# Binding the helix and strand edge of HypA

The surface covered by this binder consisted of one face of a helix, the loop after it, and the edge of a neighbouring β-strand. It belonged to HypA, a hydrogenase maturation factor from Azorhizobium caulinodans.

Target sequence: MHEMAICESLRVSMEEAARAQDFSRVTRVRLAIGAFAGVEVEALRFGFDVVMQGSLAEGAELVVLEEEGTAWCFDCNRTVPLATRLDPCPCCGGERLVPNGGTGMTIKDLEVV

The starting minibinder, 79 residues long: SPNIPPFSLNRVEFRDGSRQLFLVVRQGGRRTVYFIYTLEELEETLRQLEENGEVERVEVRLFEGTNIIERLIIRYRPR

The two are predicted to dock like this:
Amino acid sequence: MHEMAICESLRVSMEEAARAQDFSRVTRVRLAIGAFAGVEVEALRFGFDVVMQGSLAEGAELVVLEEEGTAWCFDCNRTVPLATRLDPCPCCGGERLVPNGGTGMTIKDLEVV
Amino acid sequence: SPNIPPFSLNRVEFRDGSRQLFLVVRQGGRRTVYFIYTLEELEETLRQLEENGEVERVEVRLFEGTNIIERLIIRYRPR
């Protein structure tokens, strides 16, 4: 499952951070997820609980910060908000759009002990 | 421990050659490790910490210690 692989990558990233910053347990993860990242949040929460069993982040709170998707509209010559990549430009109805925001997923911060 | 600074800013190079800048903030026995991807994000994060009362005042300085000019020393003033 795509979300399971994401959670495995998060665990690795947190393990690397733990070695670099000398901590042993993560109690909270704040994760930014863009609207265009292709991530189903409920599946991610399930995968997080499963993948983190026995890890430094077992039992950690997962706080998901959802970021809006945006795209450049070549017909309107401006950035417009989009709910999904499949939506036309809300201003002109055009489809000449290139996503320029809300496309990724990043760790914002960890609370650690 | 009163000898541990409340802030540290660390750049780490991982085995795959990628780099990550961490801002580590200590308060009340807890640590928050911020993943910083840009200088703009660092400035915004520090501003928010100051507004939230977690840091009273922050001074950002660049040092050329052992050829590390991106290292920042942050002064923490609890309220």

All structures and changes in binding described here were computed, not measured.

At the start, the binder's second strand ran alongside the target's strand, with binder Arg31, Val33 and Phe35 making backbone hydrogen bonds to target Val112, Leu110 and Lys108, respectively. Binder Asn10, Val12, Phe14, Phe22 and Val24 lay against the target helix. In each trial, a script chose binder mutations and applied them to the running best.

## The paired strand and its flanks

Trial 1 made Y34H and Y37H, and predicted binding stayed about the same. Binder His34 rested on target Asp109 as the tyrosine had. His37 still touched target Thr106 but lost the hydrogen bond to the Ile107 backbone, while binder Arg15 gained a salt bridge to target Glu16. The smaller rings seemed adequate, but the starting design remained the running best.

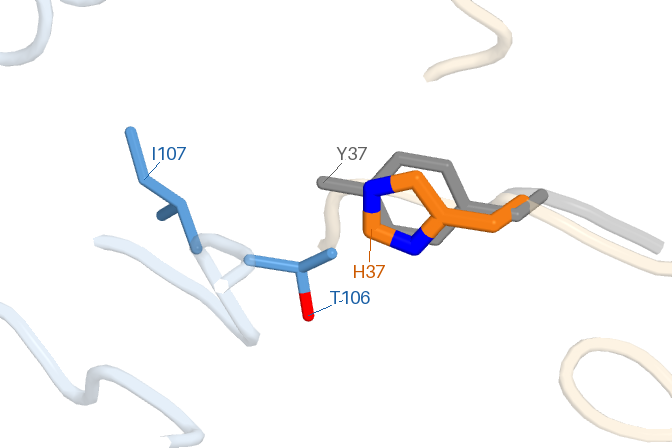
Y37H beside target Thr106 and Ile107, with the old side chain gray, the new one orange and the target's residues blue. Only one of the repeated predictions is pictured each time, with dashes for its possible hydrogen bonds; the description keeps to bonds found in a majority of the models.

Trial 2 combined F14R, F22L and R30L, which were expected to neither help nor hurt. Binder Arg14 turned a packing contact with target Glu16 into a salt bridge, while Leu30 gave up the one to target Glu111. Binder Leu22 kept target Gln21 but no longer reached Ala17. Gains and losses may have cancelled.

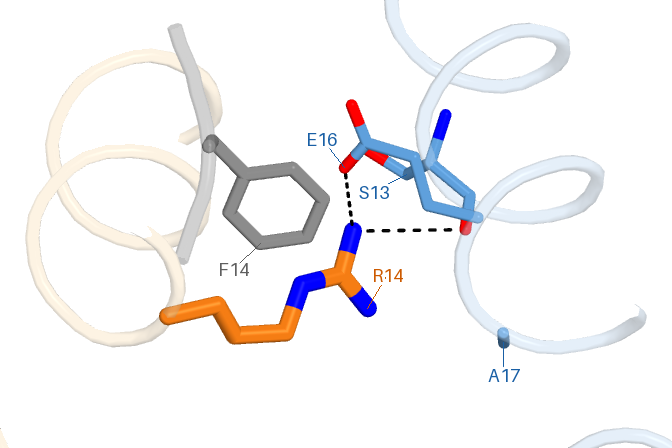
F14R near target Ser13, Glu16 and Ala17, with the old binder laid onto the new pose.

S1G, Y34H and Y37N, in trial 3, left predicted binding essentially unchanged. Binder position 1 had no lasting contact either way, and His34 stayed on target Asp109. Asn37 let go of target Thr106 and Ile107, while binder Arg61 found a hydrogen bond to target Gln21.

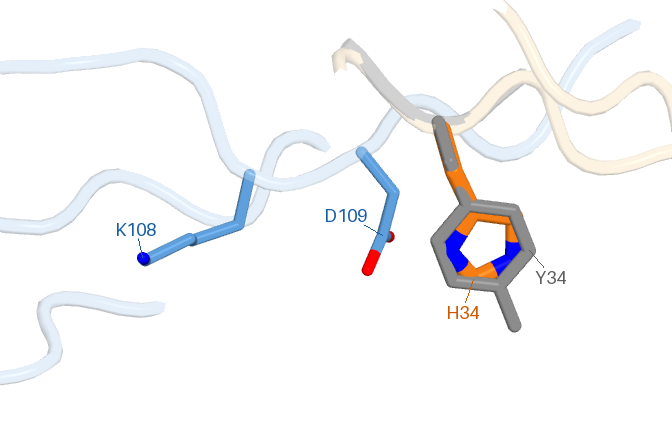
Y34H next to target Lys108 and Asp109.

Trial 4 took only Y34H and Y37N, again with no clear predicted effect. His34 held its contact and Asn37 made none, and the salt bridge from binder Glu41 to target Lys108 also disappeared. These contacts at the end of the strand therefore looked dispensable.

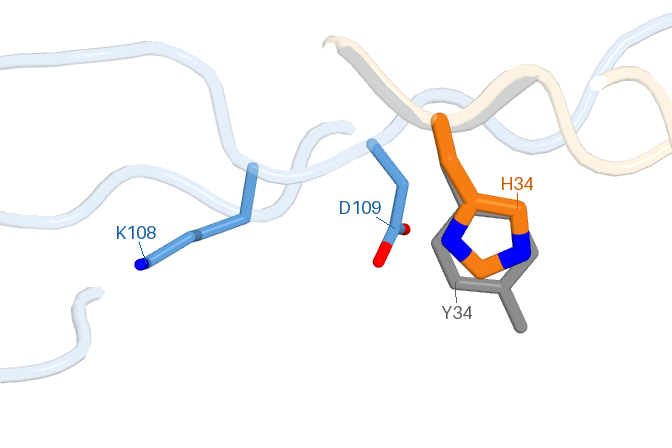
Target Lys108 and Asp109 with the binder's Y34H mutation.

In trial 5, N10Y and T32H were expected to make little difference. Binder Tyr10 leaned on target Gln21 without the asparagine's hydrogen bond, and His32 lay against target Glu111 where threonine had met Asp109. The polar ring seemed merely to exchange one acidic neighbour for another.

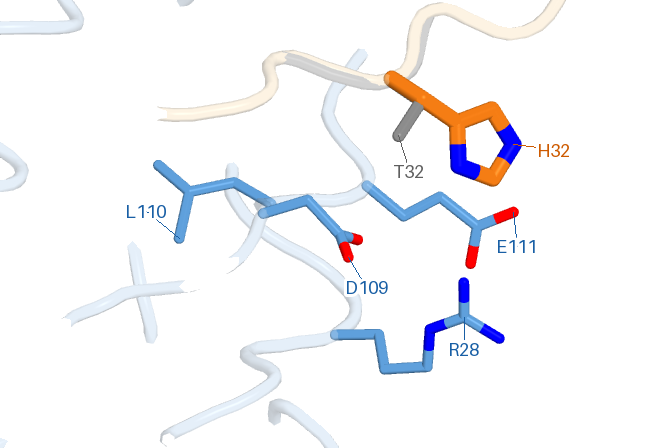
T32H among target Arg28, Asp109, Leu110 and Glu111.

Trial 6 introduced N10T, V12T, F22G and R30N, which were predicted to impair binding severely. Binder positions 10, 12 and 22 lost their hold on target Ala17, Ala20 and Gln21, and Asn30 only grazed target Glu111, formerly a salt-bridge partner. Glycine removes the side chain and tends to destabilize strands, so F22G was a plausible cause, though it was never tested alone.

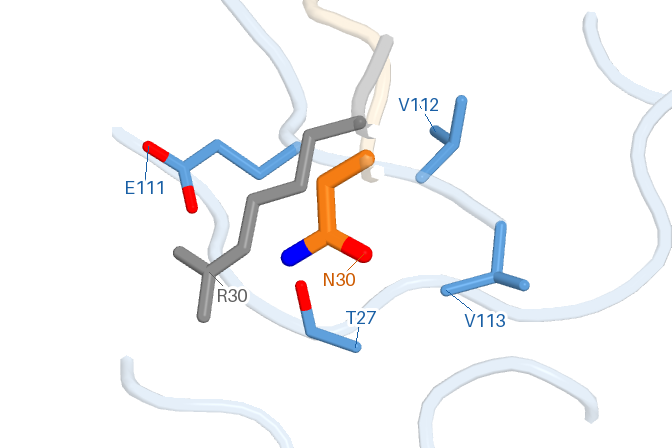
R30N near target Thr27, Glu111, Val112 and Val113.

R11I, R26E, L39A and R57S followed in trial 7, and predicted binding held level. None of these binder positions touched the target consistently, before or after, which probably explains why such changes of charge and size mattered so little.

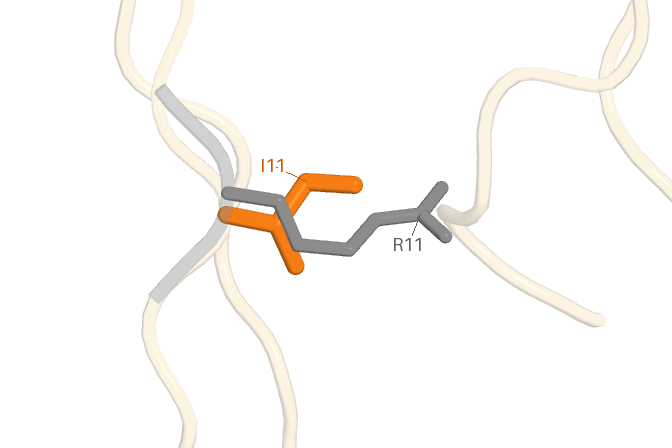
R11I, with no target residue close enough to be drawn.

Trial 8 joined R26E and R57S with Y37N, for no appreciable predicted change. Positions 26 and 57 stayed out of contact, and Asn37 again lost the tyrosine's contacts. Binder Val12, Phe14 and Phe22 also released target Ala20, Glu16 and Ala17, while binder Val33 and Arg61 reached target Gln21. The helix could apparently be held in more than one way. The starting design was still the running best.

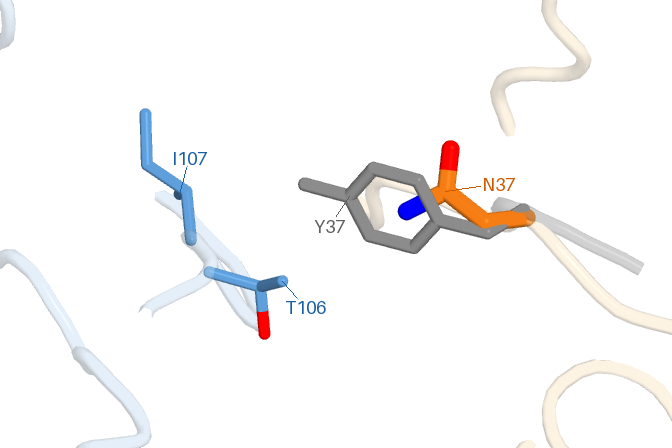
Y37N beside target Thr106 and Ile107.

## Around target Asp109 and Gln21

Trial 9 made T32I and T66D, a pair predicted to improve binding, and this became the running best. Binder Ile32 sat against target Asp109 as threonine had, and loop residue Asp66 had no stable partner. Isoleucine keeps threonine's strand-favoring branched shape and adds nonpolar surface, which may have steadied the paired strand, but neither mutation was isolated. Binder Arg61 and Phe63 engaged target Gln21 while the helix contacts lost in trial 8 went again. Similar rearrangements had been neutral, so the contacts did not fully explain the gain.

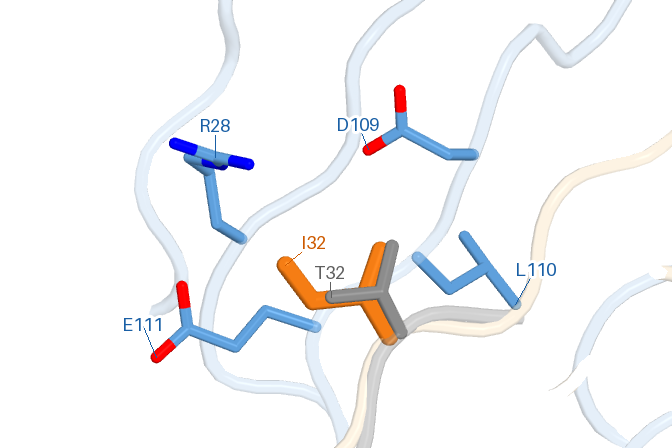
T32I among target Arg28, Asp109, Leu110 and Glu111.

E13D, R57E and F63T, in trial 10, were expected to help slightly and were carried forward. Positions 13 and 57 stayed clear of the target. On the binder's third strand, Thr63 only brushed target Gln21, where phenylalanine had packed, and binder Phe35 regained contact with target Ala17. The smaller residue may have let the helix settle differently, although the changed charge could also have contributed.

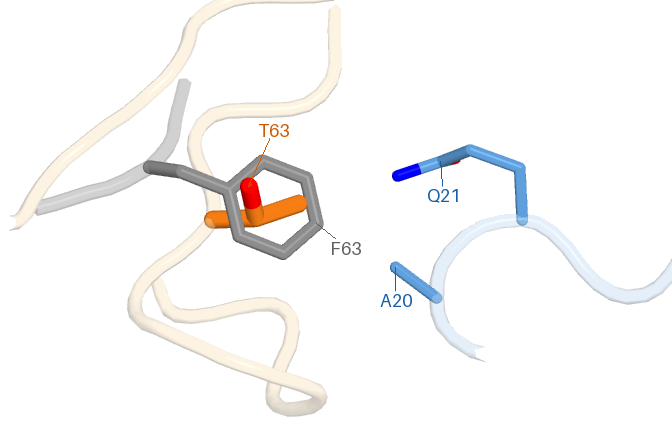
F63T next to target Ala20 and Gln21.

## Between the helix and the strand

Trial 11 brought R19Y, F35P, T38S and T63N, which were predicted to impair binding. Binder Phe35 had lain against target Ala17, Ile107 and Leu110, spanning helix and strand. Proline kept only Ile107 and, having no backbone NH, lost the hydrogen bond to target Lys108. Binder Tyr37 and Glu41 lost their contacts too. New hydrogen bonds from Asn63 to target Gln21 and the Ala20 backbone evidently did not compensate, and binder positions 19 and 38 remained off the interface.

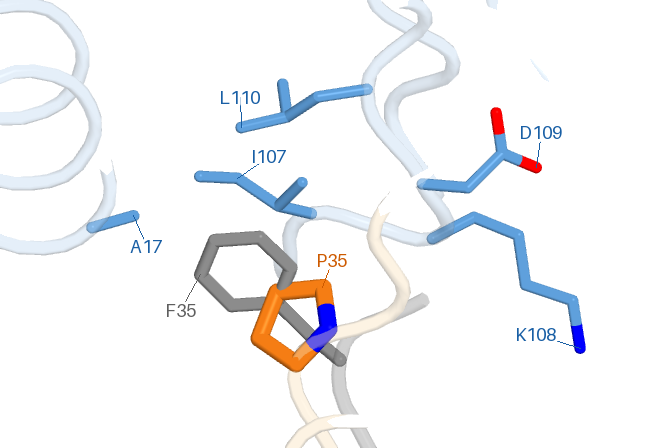
F35P facing target Ala17, Ile107, Lys108 and Leu110.

With V33I and Y34H, trial 12 came out about even in predicted binding and was not kept. Binder Ile33 preserved valine's contacts with target Phe23 and Val112 and its backbone bond to Leu110, and also reached Gln21. His34 stayed on target Asp109. There seemed to be room for the extra carbon at position 33, but no evident reward.

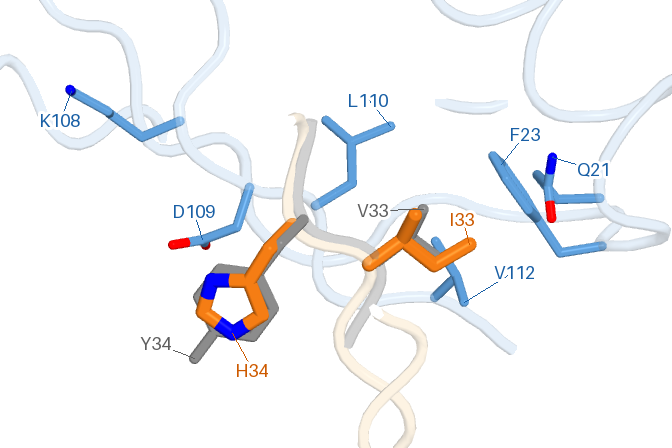
V33I and Y34H with target Gln21, Phe23, Asp109, Leu110 and Val112.

Trial 13, with F35P, T63N and R77P, was expected to hurt. Pro35 again gave up target Ala17, Leu110 and the backbone bond to Lys108, and nearby binder Tyr37 came away from the strand. Asn63 made the same hydrogen bonds as before, while position 77, in the binder's tail, had no steady contact in either form.

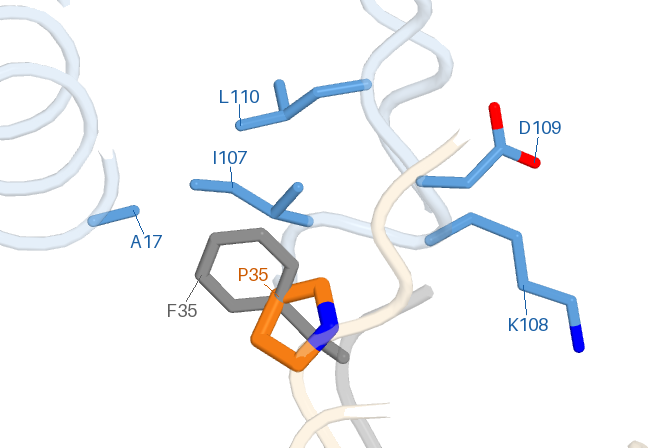
F35P beside target Ala17 and the stretch from Ile107 to Leu110.

Trial 14 used just F35P and T63N, and these too were predicted to impair binding. The same contacts changed at binder positions 35, 37 and 63, so the additional mutations of trials 11 and 13 were not needed for the loss. Proline's disruption of packing and strand pairing was the likelier cause, although it was not separated from T63N.

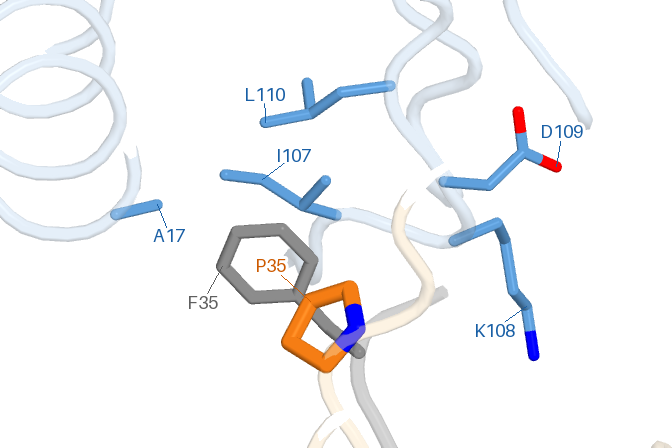
Target Ala17, Ile107, Lys108 and Leu110 around F35P.

In trial 15, F14R, V33I and Y34H left predicted binding about where it was. Binder position 14 had by now left the interface, and arginine did not recover the salt bridge seen in trial 2. Ile33 and His34 maintained the existing strand contacts. Binder Ile4 and Phe7 reached target Ile6, to no apparent benefit, and the design from trial 10 remained the running best.

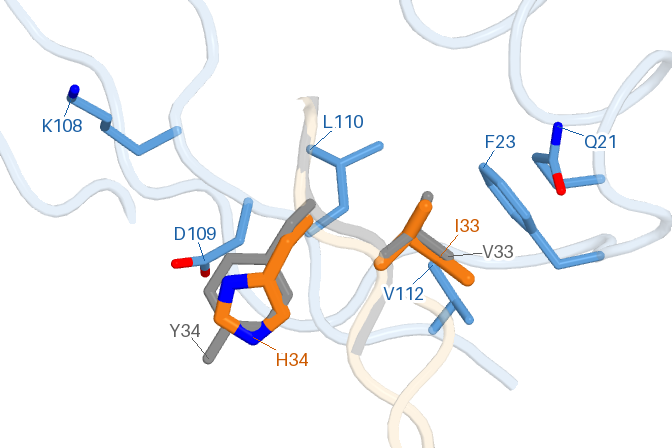
V33I and Y34H near target Phe23, Asp109, Leu110 and Val112.

## The rim of the interface and beyond

Trial 16 made P5S, Q48E, E59D and R77P, which together were predicted to improve binding and gave a new running best. They were scattered over the binder's terminal loops, second helix and third strand, and none held a target contact before or after. Binder Phe22 returned to target Ala17. An indirect effect on shape or charge was possible, but the contacts did not reveal which mutation mattered.

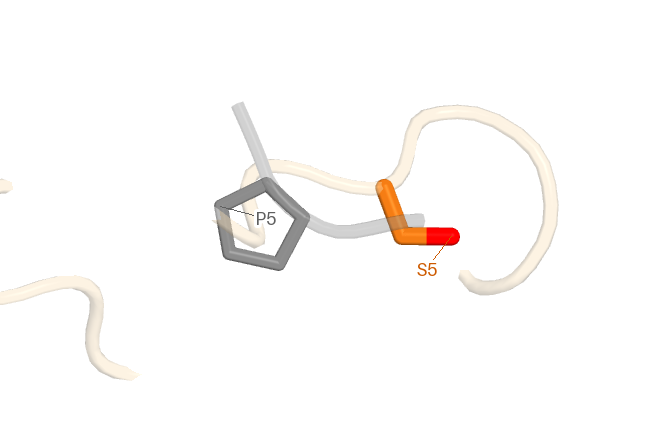
P5S, with the old binder laid onto the new pose and no target residue near enough to be drawn.

T63Y and D66S, in trial 17, were expected to hurt slightly. In the running best, binder Asp66 had come to form a salt bridge with target Arg19, which neutral serine lost. Tyr63 packed against and hydrogen-bonded to target Ala20 and Gln21, yet binder Phe22 and Phe35 both left target Ala17. The new contacts apparently did not repay the lost charge pair and nonpolar packing.

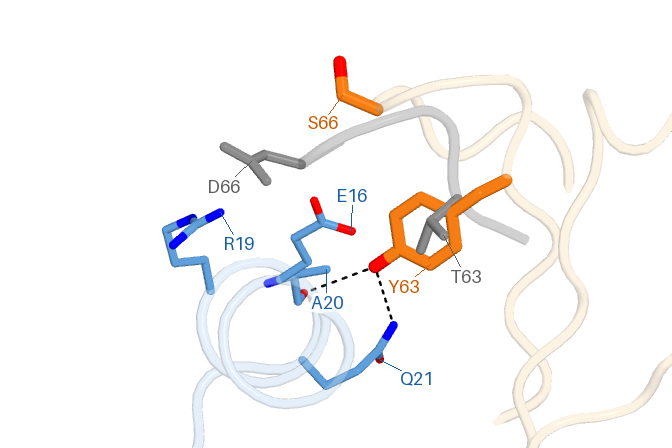
T63Y and D66S alongside target Glu16, Arg19, Ala20 and Gln21.

Trial 18 combined F35P, T63N and E70R, and binding was predicted to be greatly impaired. Pro35 retained only target Ile107, Asn63 bonded to the helix as before, and binder Asp66 lost its salt bridge to target Arg19. Position 70, on the binder's fourth strand, made no steady contact. Its charge reversal may have added to the damage, but the running best had also changed since trial 14.

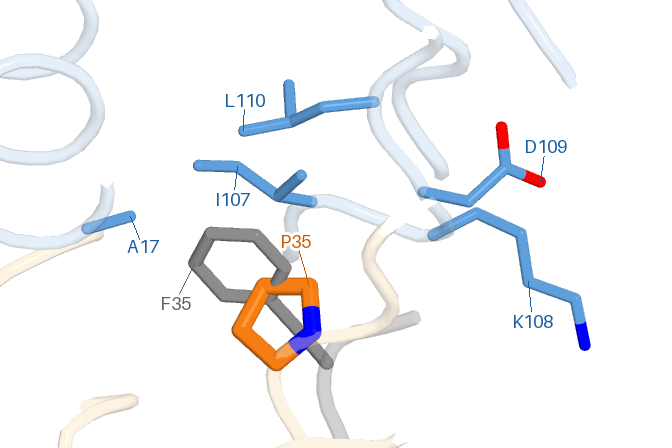
F35P with target Ala17, Ile107, Lys108, Asp109 and Leu110.

Y37V, G65V and I68R, in trial 19, were expected to hurt badly. Binder Val37 lost target Thr106 and Ile107, and positions 65 and 68 no longer skimmed target Ala20. The whole binder shifted, and its Arg61 lost the hydrogen bond to target Gln21. Because Y37N had shed the same tyrosine contacts harmlessly, their loss seemed an insufficient explanation. Restricting a loop glycine or placing a long, charged side chain near the helix may have mattered more.

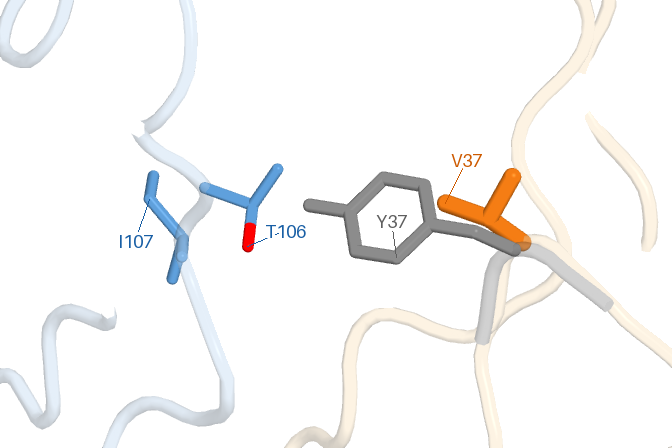
Y37V beside target Thr106 and Ile107.

## The interface as a whole

The overall best was the design from trial 16, predicted to bind far better than the start. It carried P5S, E13D, T32I, Q48E, R57E, E59D, F63T, T66D and R77P, and its interface was modelled with confidence.

Final sequence: SPNISPFSLNRVDFRDGSRQLFLVVRQGGRRIVYFIYTLEELEETLRELEENGEVEEVDVRLTEGDNIIERLIIRYPPR

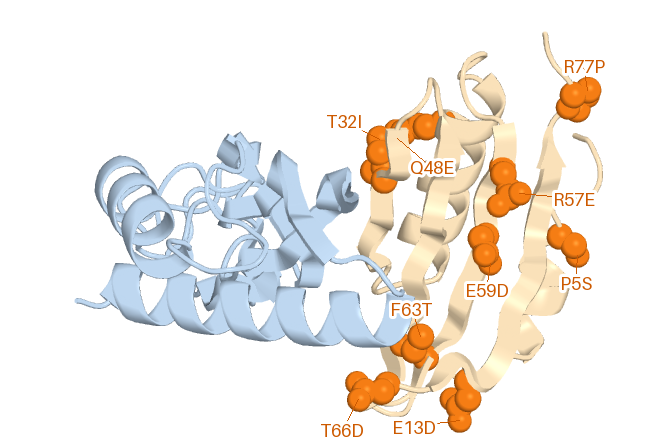
The whole final complex, with the target pale blue, the binder pale orange and the side chains that differ from the start as orange spheres.

The predictions favored a binder strand paired with the target's edge through the backbone of positions 31, 33 and 35. Position 33 suited a branched nonpolar residue, valine or isoleucine, against target Phe23 and Val112. Position 35 suited a large hydrophobic one, here phenylalanine, across target Ala17, Ile107 and Leu110. Over target Asp109, the best design had isoleucine at 32, and either tyrosine or histidine served at 34. Position 37 accepted histidine or asparagine.

Along the helix, the favored arrangement placed binder Phe22 on target Ala17 and Gln21, with leucine tolerated there. Binder Arg61 hydrogen-bonded to target Gln21, position 63 was small, and binder Asp66 paired with target Arg19. Every accepted set of mutations also made the binder more negative, although added negative charge brought no gain in trials 7 and 8.

The predictions argued most consistently against proline at 35. More tentatively, since these mutations all came in groups, they disfavored stripping the helix-facing side chains around position 22, giving up the acid at 66, and putting bulk or positive charge at 65 and 68. Extra hydrogen bonds to the helix did not rescue any design that had lost pairing and packing at position 35.